# Antibody replacements against a Rhodobacterales aldolase

A cysteine sits among glutamates and leucines on one helix of the target, an aldolase from Rhodobacterales. The binder is an antibody Fv, made of heavy and light variable domains.

Target sequence: MIHDPPLNAPNGAQVYVLRPRDTLRVDPVPIAQMVDALGEIGAEEAICLKLEDLTRHMRRICDFHNACDFEGLATRARSVVDLGDCIGLPLLAKVARDVVISVRNSDDMAVAATVARLTRIADVALFEVGNMQDQGA

Starting binder: VH: EVKLDETGGGLVQPGRPMKLSCVASGFDISLRKMNWVRQSPEKGLEWVAQIRSKGKNYETYYSDSVKGRFTISRDDSKSSVYLQMNNLRAEDMGIYYCTSQRSRLEYWGQGTLVTVSA VL: DVVMTQTPLSLPVSLGDQASISCRSSQSFVDKNGNIYLHWYLQKPGQSPKLLIYKVSIRISGVPDRFSGSGSGTDFTLKISRVEAEDLGVYFCSQALIFPITFGGGTKLEIK

In silico complex, binder last:
Amino acid sequence: MIHDPPLNAPNGAQVYVLRPRDTLRVDPVPIAQMVDALGEIGAEEAICLKLEDLTRHMRRICDFHNACDFEGLATRARSVVDLGDCIGLPLLAKVARDVVISVRNSDDMAVAATVARLTRIADVALFEVGNMQDQGA
Amino acid sequence: EVKLDETGGGLVQPGRPMKLSCVASGFDISLRKMNWVRQSPEKGLEWVAQIRSKGKNYETYYSDSVKGRFTISRDDSKSSVYLQMNNLRAEDMGIYYCTSQRSRLEYWGQGTLVTVSA
Amino acid sequence: DVVMTQTPLSLPVSLGDQASISCRSSQSFVDKNGNIYLHWYLQKPGQSPKLLIYKVSIRISGVPDRFSGSGSGTDFTLKISRVEAEDLGVYFCSQALIFPITFGGGTKLEIK
């Protein structure tokens, strides 16, 4: 019985990607630089490619944490820091940085807690940013 | 290199089932809509089915001509998409393409031929 | 369903000619932001379709600027300013806003 209605609400309201919830505030400067270099459509494509990279990094973070490979975990978390800064997601970059710090402090409980938080914040970024602009079939 | 590889096509009698598989390499399908599109001389290009990403709860959509008979599914951990085709008919004959999509069908596989003949 | 009608079905040309392919839809398909999900594909002999132009006029990376797309409402056009041998094949338009995704019947670009 599940027919998929359009995810856009019937009220017709449209929220652009640049206004996420408070937990995902966007720094507009990196995106503005992309638009200057690539145009609006090119910047959209570049952001989509960065979100695909984020998906890969988060898979590796999960794998390295499960394997207790904390050096690999920290390396991939640093990549997420760079990615968050690149696309203007400072909370993503901050939480990823907290993972790196927790690994350097050899604090296994903090590593587990920060990886869990990073996973949730990355999921929010992927869900809200990656899916808000595509209204097509 | 970006690639979509379809397998599972062949000759099948009317009323019988067949399952197609598609394996992606060189890119991550997890944020993409994935489709099956078929091509025949009679109907040209015809969209068959779509499955949305995890962010859209893996929602599925079907053309009216296959609804109730075909099931699309995906396994992102294997970079794979599947099409289970039940109760095949002569009108289902054609080359079946796996495609990766955002707003447009950006990547296409080479296709796998489905022949339905008594 | 949105019916996509292409004309002509066959377009014989000499190399270096301009080619113009029409795609007409049975209804408008514009999203809330004004995007028109009209796409053009080229299928060369023995190959699968490949995306050429998306959202009416935006060329995919690597597509030469002799290809241009235009149109609005229900009428769309693909133009090739100087046809080269690598341009030969079947061109399809498509709309991808309204389920089901639909395609035009194709236009075969071929040498006279």

That cysteine is C48, on the helix running through I41, E45, E52 and R59. Nearby lie a helical stretch carrying L126, F127 and N131, and a tail from D134 to A137. Target residues have no prefix, while binder residues take H: or L: and are numbered sequentially along each chain.

Every structure and binding outcome here is computed, and nothing has been measured. Each mutant is compared with the template, the best design so far. The first template is the starting binder, which the model cannot place reliably on the target.

## 1. H:E59D and L:N33R

In this model, H:E59D with L:N33R appears to leave the binder no better or worse at binding. One shortens an acid in CDR-H2, and the other adds a positive charge to CDR-L1. Neither design has a dependable pose, so no contacts can be assigned, and the template stays.

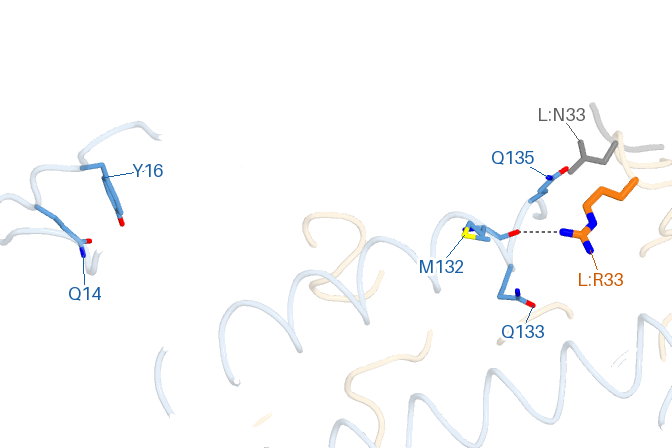
L:N33R is shown near target Q14, Y16, M132, Q133 and Q135, with the old side chain gray, the new one orange and target residues blue. Only one of the repeated predictions is pictured each time, with dashes for its possible hydrogen bonds; the text follows the consensus of the predictions, so the two can differ.

## 2. H:D28N and L:D31S

My guess from the prediction is that H:D28N with L:D31S leaves binding about unchanged. Each swaps a negative charge for a neutral polar group, in CDR-H1 and CDR-L1 respectively. The binder's placement remains uncertain, and both are dropped.

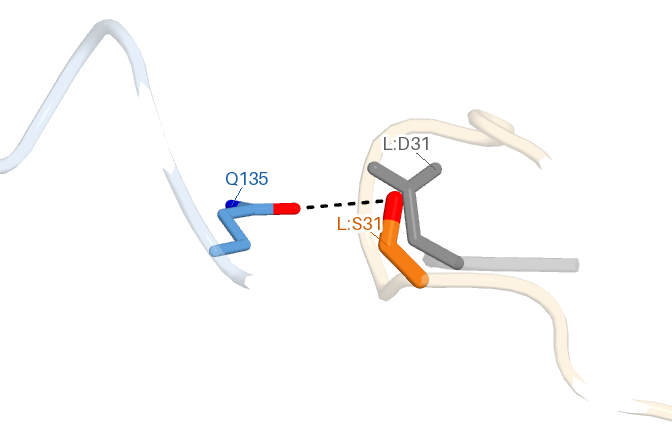
L:D31S is shown with target Q135.

## 3. L:D31F

The thing to know about L:D31F is that it leaves the predicted interaction much as it was. An aromatic ring offers far more nonpolar surface than aspartate, but no trustworthy pose emerges to show it being used. Aspartate stays in CDR-L1.

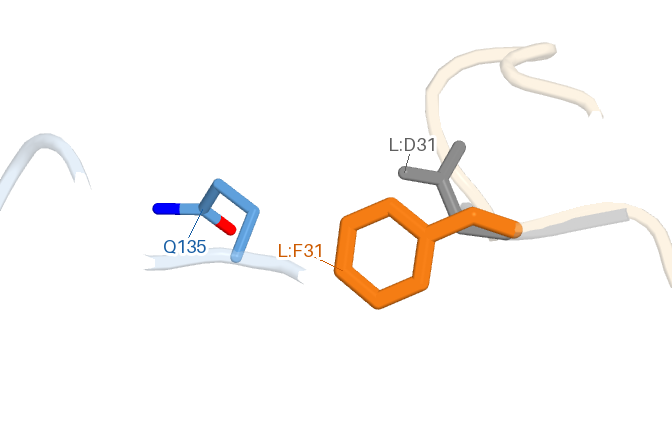
L:D31F is shown with target Q135, with the old binder laid onto the new pose.

## 4. H:D28L

For the binder carrying H:D28L, computed association is on par with the template. Leucine makes this CDR-H1 position hydrophobic, which alone does not settle the binder on the target. The replacement is not kept.

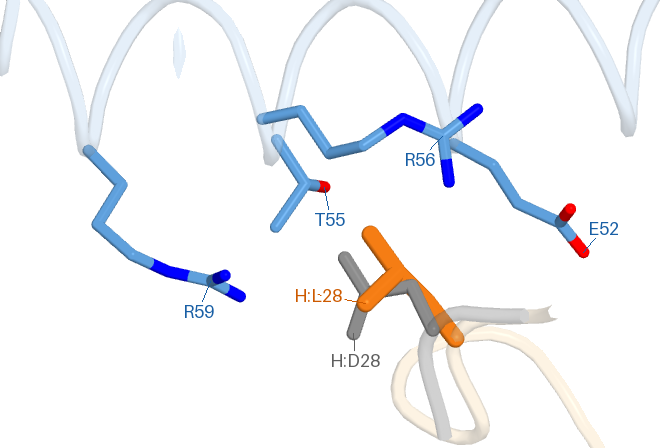
H:D28L is shown with target E52, T55, R56 and R59.

## 5. H:S53L

With H:S53L, the binder is expected to grip the target about as well as before. CDR-H2 trades a small hydroxyl side chain for a larger, oily one. With the pose still unresolved, this says little about what the position prefers, and serine stays.

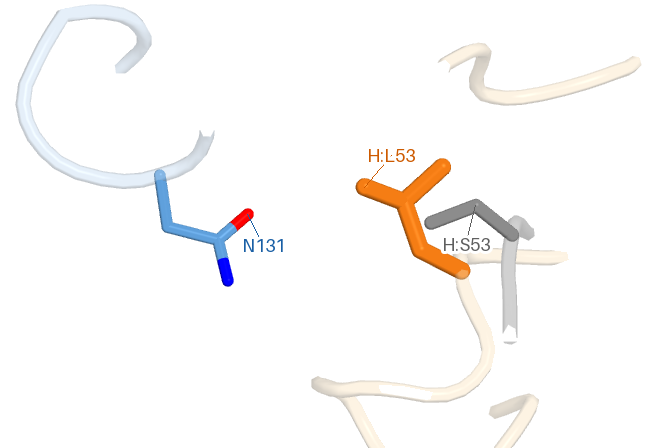
H:S53L is shown with target N131.

## 6. H:S30I and H:R32Y

Set against the template, H:S30I with H:R32Y comes out better in predicted binding. The model now places the binder with confidence, bringing both CDR-H1 residues to the C48 helix. H:I30 rests against T55, and H:Y32 hydrogen-bonds to E52.

Isoleucine plausibly suits the methyl group of threonine, while tyrosine offers the glutamate a hydrogen-bond donor on a rigid ring. Neither replacement is tested alone, so the credit is shared. This mutant becomes the template.

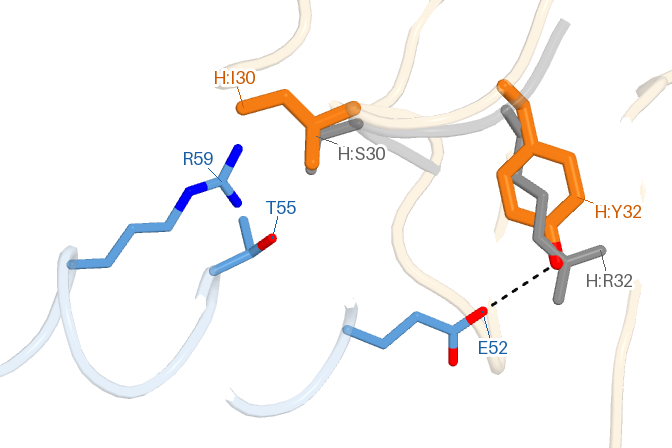
H:R32Y and H:S30I are shown with target E52, T55 and R59.

## 7. H:D28I, H:K54N and L:N35R

In this model, H:D28I, H:K54N and L:N35R together appear to leave the binder better at binding. In CDR-H1, H:D28 gives up a salt bridge with R59. The incoming H:I28 lies against E52, T55 and R56, and its backbone hydrogen-bonds to E52. In CDR-H2, H:K54 loses a salt bridge with D123, and H:N54 only grazes F127. Position L:35 in CDR-L1 has no persistent target contact either way.

The pose also shifts. H:L31 moves from L126 to C48, H:K56 meets N131, and H:R104 takes over from L:I58 against I41.

Isoleucine may suit the helix because even charged side chains have nonpolar stems to lean on. Still, leucine here made no difference in mutant 4, so any benefit may depend on residue shape or on the other replacements. All three pass into the new template.

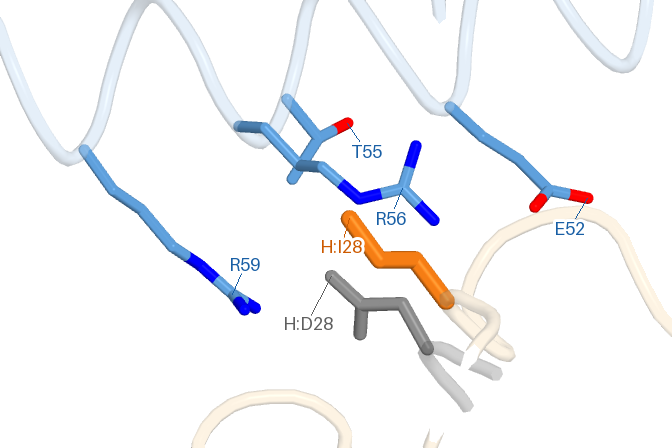
H:D28I is shown with target E52, T55, R56 and R59.

## 8. H:R52Y, H:L105D and L:D31S

My guess from the model is that H:R52Y, H:L105D and L:D31S together weaken binding greatly. In the template, H:R52 of CDR-H2 hydrogen-bonds to the G136 backbone, H:L105 of CDR-H3 sits against E45, and L:D31 contacts Q135. The mutant has no reliable pose.

Tyrosine may be unable to reproduce arginine's bond to the tail, and aspartate at H:105 would bring a negative charge beside E45. These possibilities cannot be separated here, and the template stays.

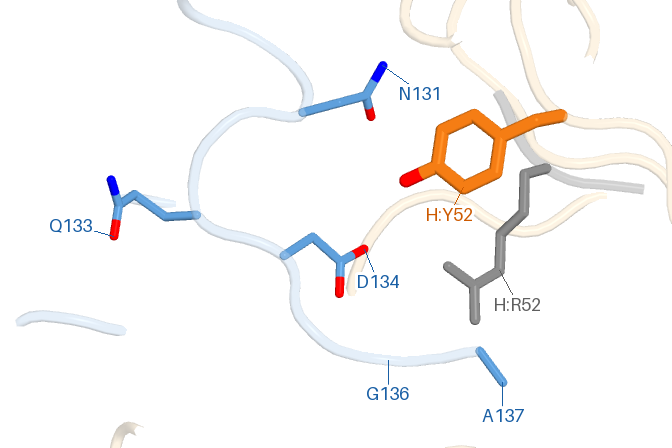
H:R52Y is shown with target N131, Q133, D134, G136 and A137.

## 9. H:R52K, H:G55Q and L:A96D

The thing to know about H:R52K, H:G55Q and L:A96D is that they sharply weaken the predicted interaction. In the template, H:R52 bonds to G136, H:G55 of CDR-H2 skims F127, G130 and N131, and L:A96 of CDR-L3 shares a backbone-to-backbone hydrogen bond with A137. The mutant can no longer be placed with confidence.

Lysine keeps the charge but lacks arginine's flat array of hydrogen-bond donors, while glutamine and aspartate add bulk close to the target. Any of these could contribute, and none is kept.

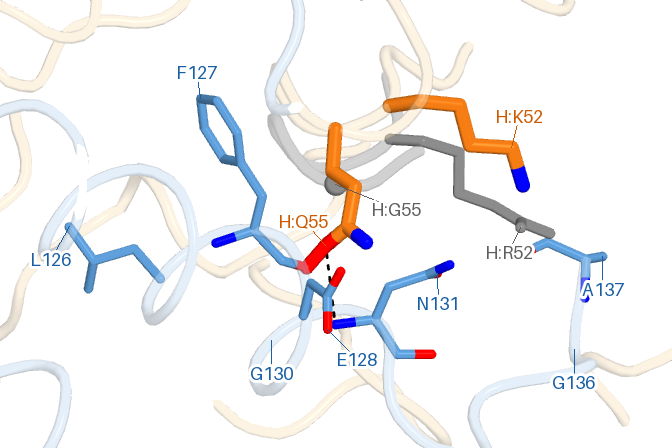
H:G55Q and H:R52K are shown with target L126, F127, E128, G130, N131, G136 and A137.

## 10. H:G55P

For the binder carrying H:G55P, computed association is strongly disfavored relative to the template. Proline presses against F127, which glycine only brushes. Elsewhere, H:R104 loses contact with I41, and the L:K32 backbone loses its hydrogen bond to Q135.

Proline restricts the backbone and takes up room, so it may distort CDR-H2 or nudge the binder out of position. The local contact apparently does not repay that cost, and glycine stays.

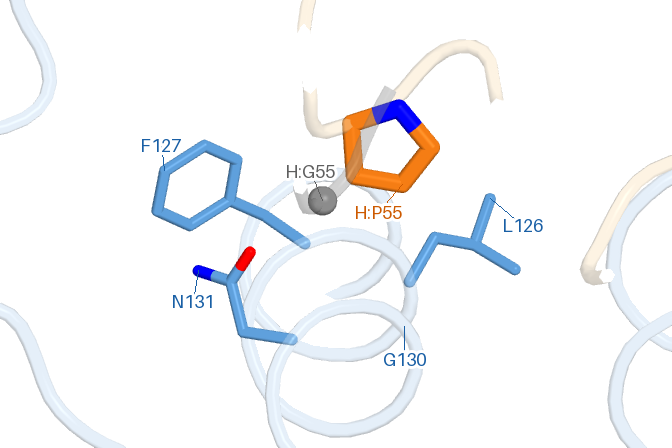
H:G55P is shown with target L126, F127, G130 and N131.

## 11. H:G55A, H:S103G and H:R104L

With H:G55A, H:S103G and H:R104L, the binder is predicted to grip the target far worse. Its pose becomes uncertain. In the template's CDR-H3, H:S103 only lightly meets I41 and E44, but H:R104 lies against I41 and forms a salt bridge with E45.

Leucine cannot supply that charge pairing. However, glycine may also loosen CDR-H3, and alanine may crowd H:55, so the cause stays open. The template is unchanged.

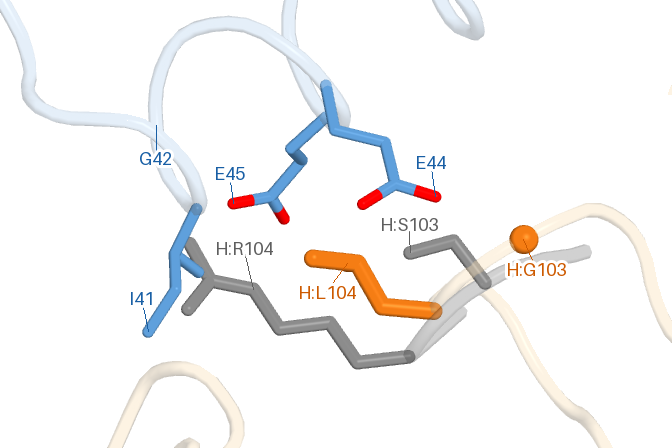
H:R104L and H:S103G are shown with target I41, G42, E44 and E45.

## 12. H:G55L

Set against the template, H:G55L comes out far worse in predicted binding. This replacement alone is enough to lose the dependable pose. Leucine might seem a natural partner for F127, but alongside the proline result, it suggests that H:55 needs glycine's small size or backbone freedom. It is discarded.

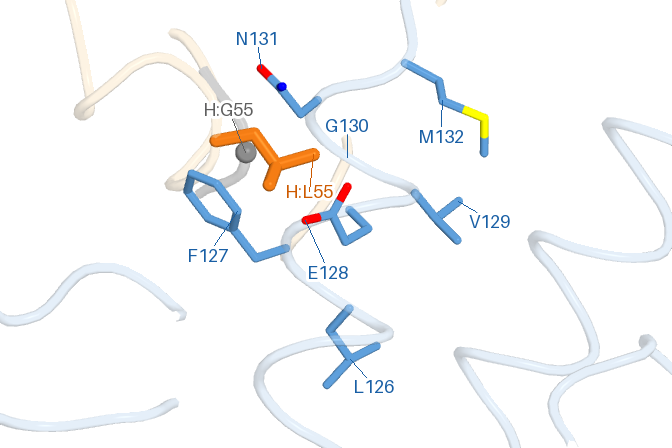
H:G55L is shown with target L126 through M132, with the mutant laid onto the template's pose.

## 13. H:G26A, H:Q50Y and H:G55K

In this model, H:G26A, H:Q50Y and H:G55K appear to leave the binder much worse at binding. The original residues make only glancing contacts: H:G26 of CDR-H1 with R56, H:Q50 of CDR-H2 with A137, and H:G55 with the F127 region. All three grow larger, and no credible pose results.

The loss fits the other H:G55 mutants, so it says little about the two accompanying replacements. The template stays.

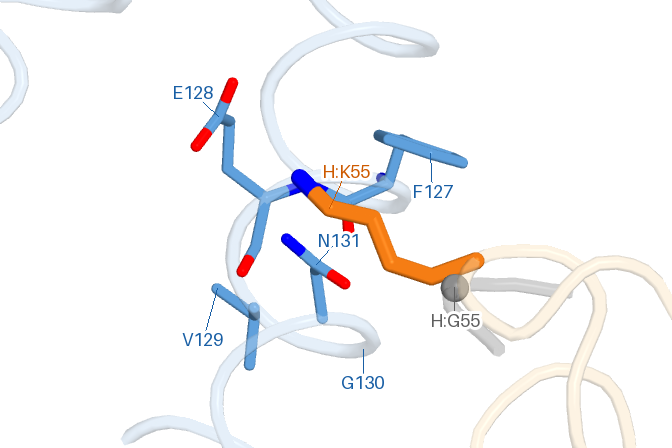
H:G55K is shown with target F127 through N131, with the mutant laid onto the template's pose.

## 14. L:I60V

My guess from the prediction is that L:I60V strengthens binding greatly. Valine is one carbon smaller than isoleucine, and neither makes lasting target contact from this CDR-L2 position.

The contacts change elsewhere. H:K33 gains a hydrogen bond to the Q135 backbone, and H:R52 gains both a salt bridge with D134 and a hydrogen bond to its backbone. Meanwhile, H:K56 stops resting against N131, and L:D31 and L:K32 release Q135. The heavy chain's added bonds to the tail may account for the gain, but the contacts do not explain how valine brings them about. The replacement is kept.

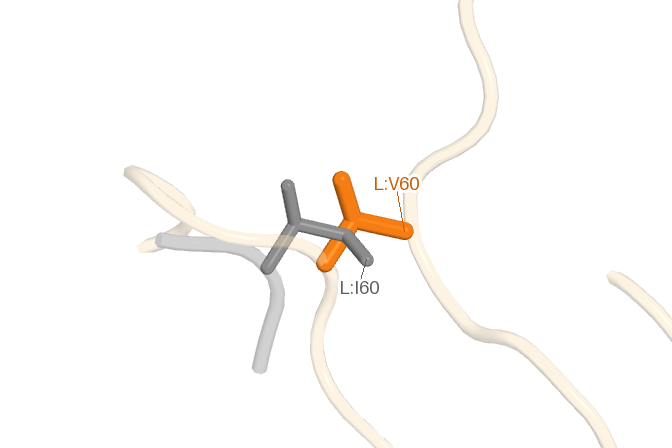
L:I60V is shown with no target residue close enough to draw.

## The best design

Mutant 14 is the best overall, with a confidently modelled interface and far better predicted binding than the start. It carries H:D28I, H:S30I, H:R32Y, H:K54N, L:N35R and L:I60V.

Final binder: VH: EVKLDETGGGLVQPGRPMKLSCVASGFIIILYKMNWVRQSPEKGLEWVAQIRSNGKNYETYYSDSVKGRFTISRDDSKSSVYLQMNNLRAEDMGIYYCTSQRSRLEYWGQGTLVTVSA VL: DVVMTQTPLSLPVSLGDQASISCRSSQSFVDKNGRIYLHWYLQKPGQSPKLLIYKVSIRVSGVPDRFSGSGSGTDFTLKISRVEAEDLGVYFCSQALIFPITFGGGTKLEIK

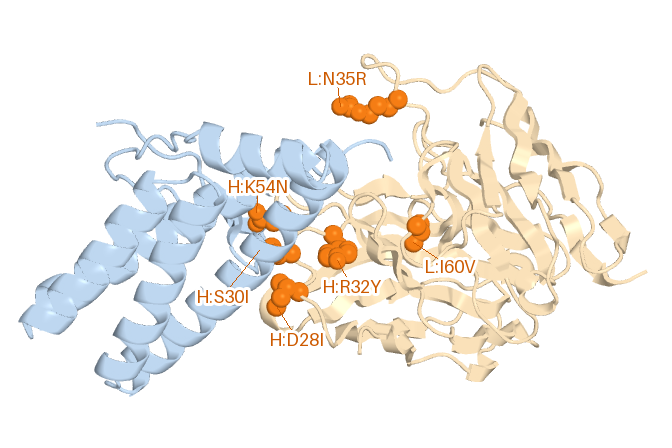
The whole final complex is shown with the target pale blue, the binder pale orange and side chains that differ from the start as orange spheres.

## What this target wants

Along the C48 helix, the predictions favor nonpolar contact flanked by positive charge. H:I28 covers E52, T55 and R56, and H:L31 meets C48. Arginines H:R102 and H:R104 pair with E52 and E45 while lying against C48 and I41 respectively. H:I30 ends up beside L126, on the other helical stretch.

At the tail, the predictions favor basic side chains and hydrogen-bond donors. H:K33 and H:R52 form salt bridges with D134 and bond to the tail's backbone, with further hydrogen bonds from H:S53 and H:K56. The light chain adds aromatic and aliphatic surface, with L:Y37 against Q135 and G136, and L:F99 and L:I101 against A137, which also bonds to the L:A96 backbone.

The models favor glycine at H:55, whose backbone bonds to N131, and the smaller valine at L:60, away from the interface. The clearest thing to avoid is a side chain at H:55, since every mutant with one fares far worse. Replacing H:R52 or H:R104, or putting an acid beside E45, also looks unfavorable, though that evidence comes only from combined replacements.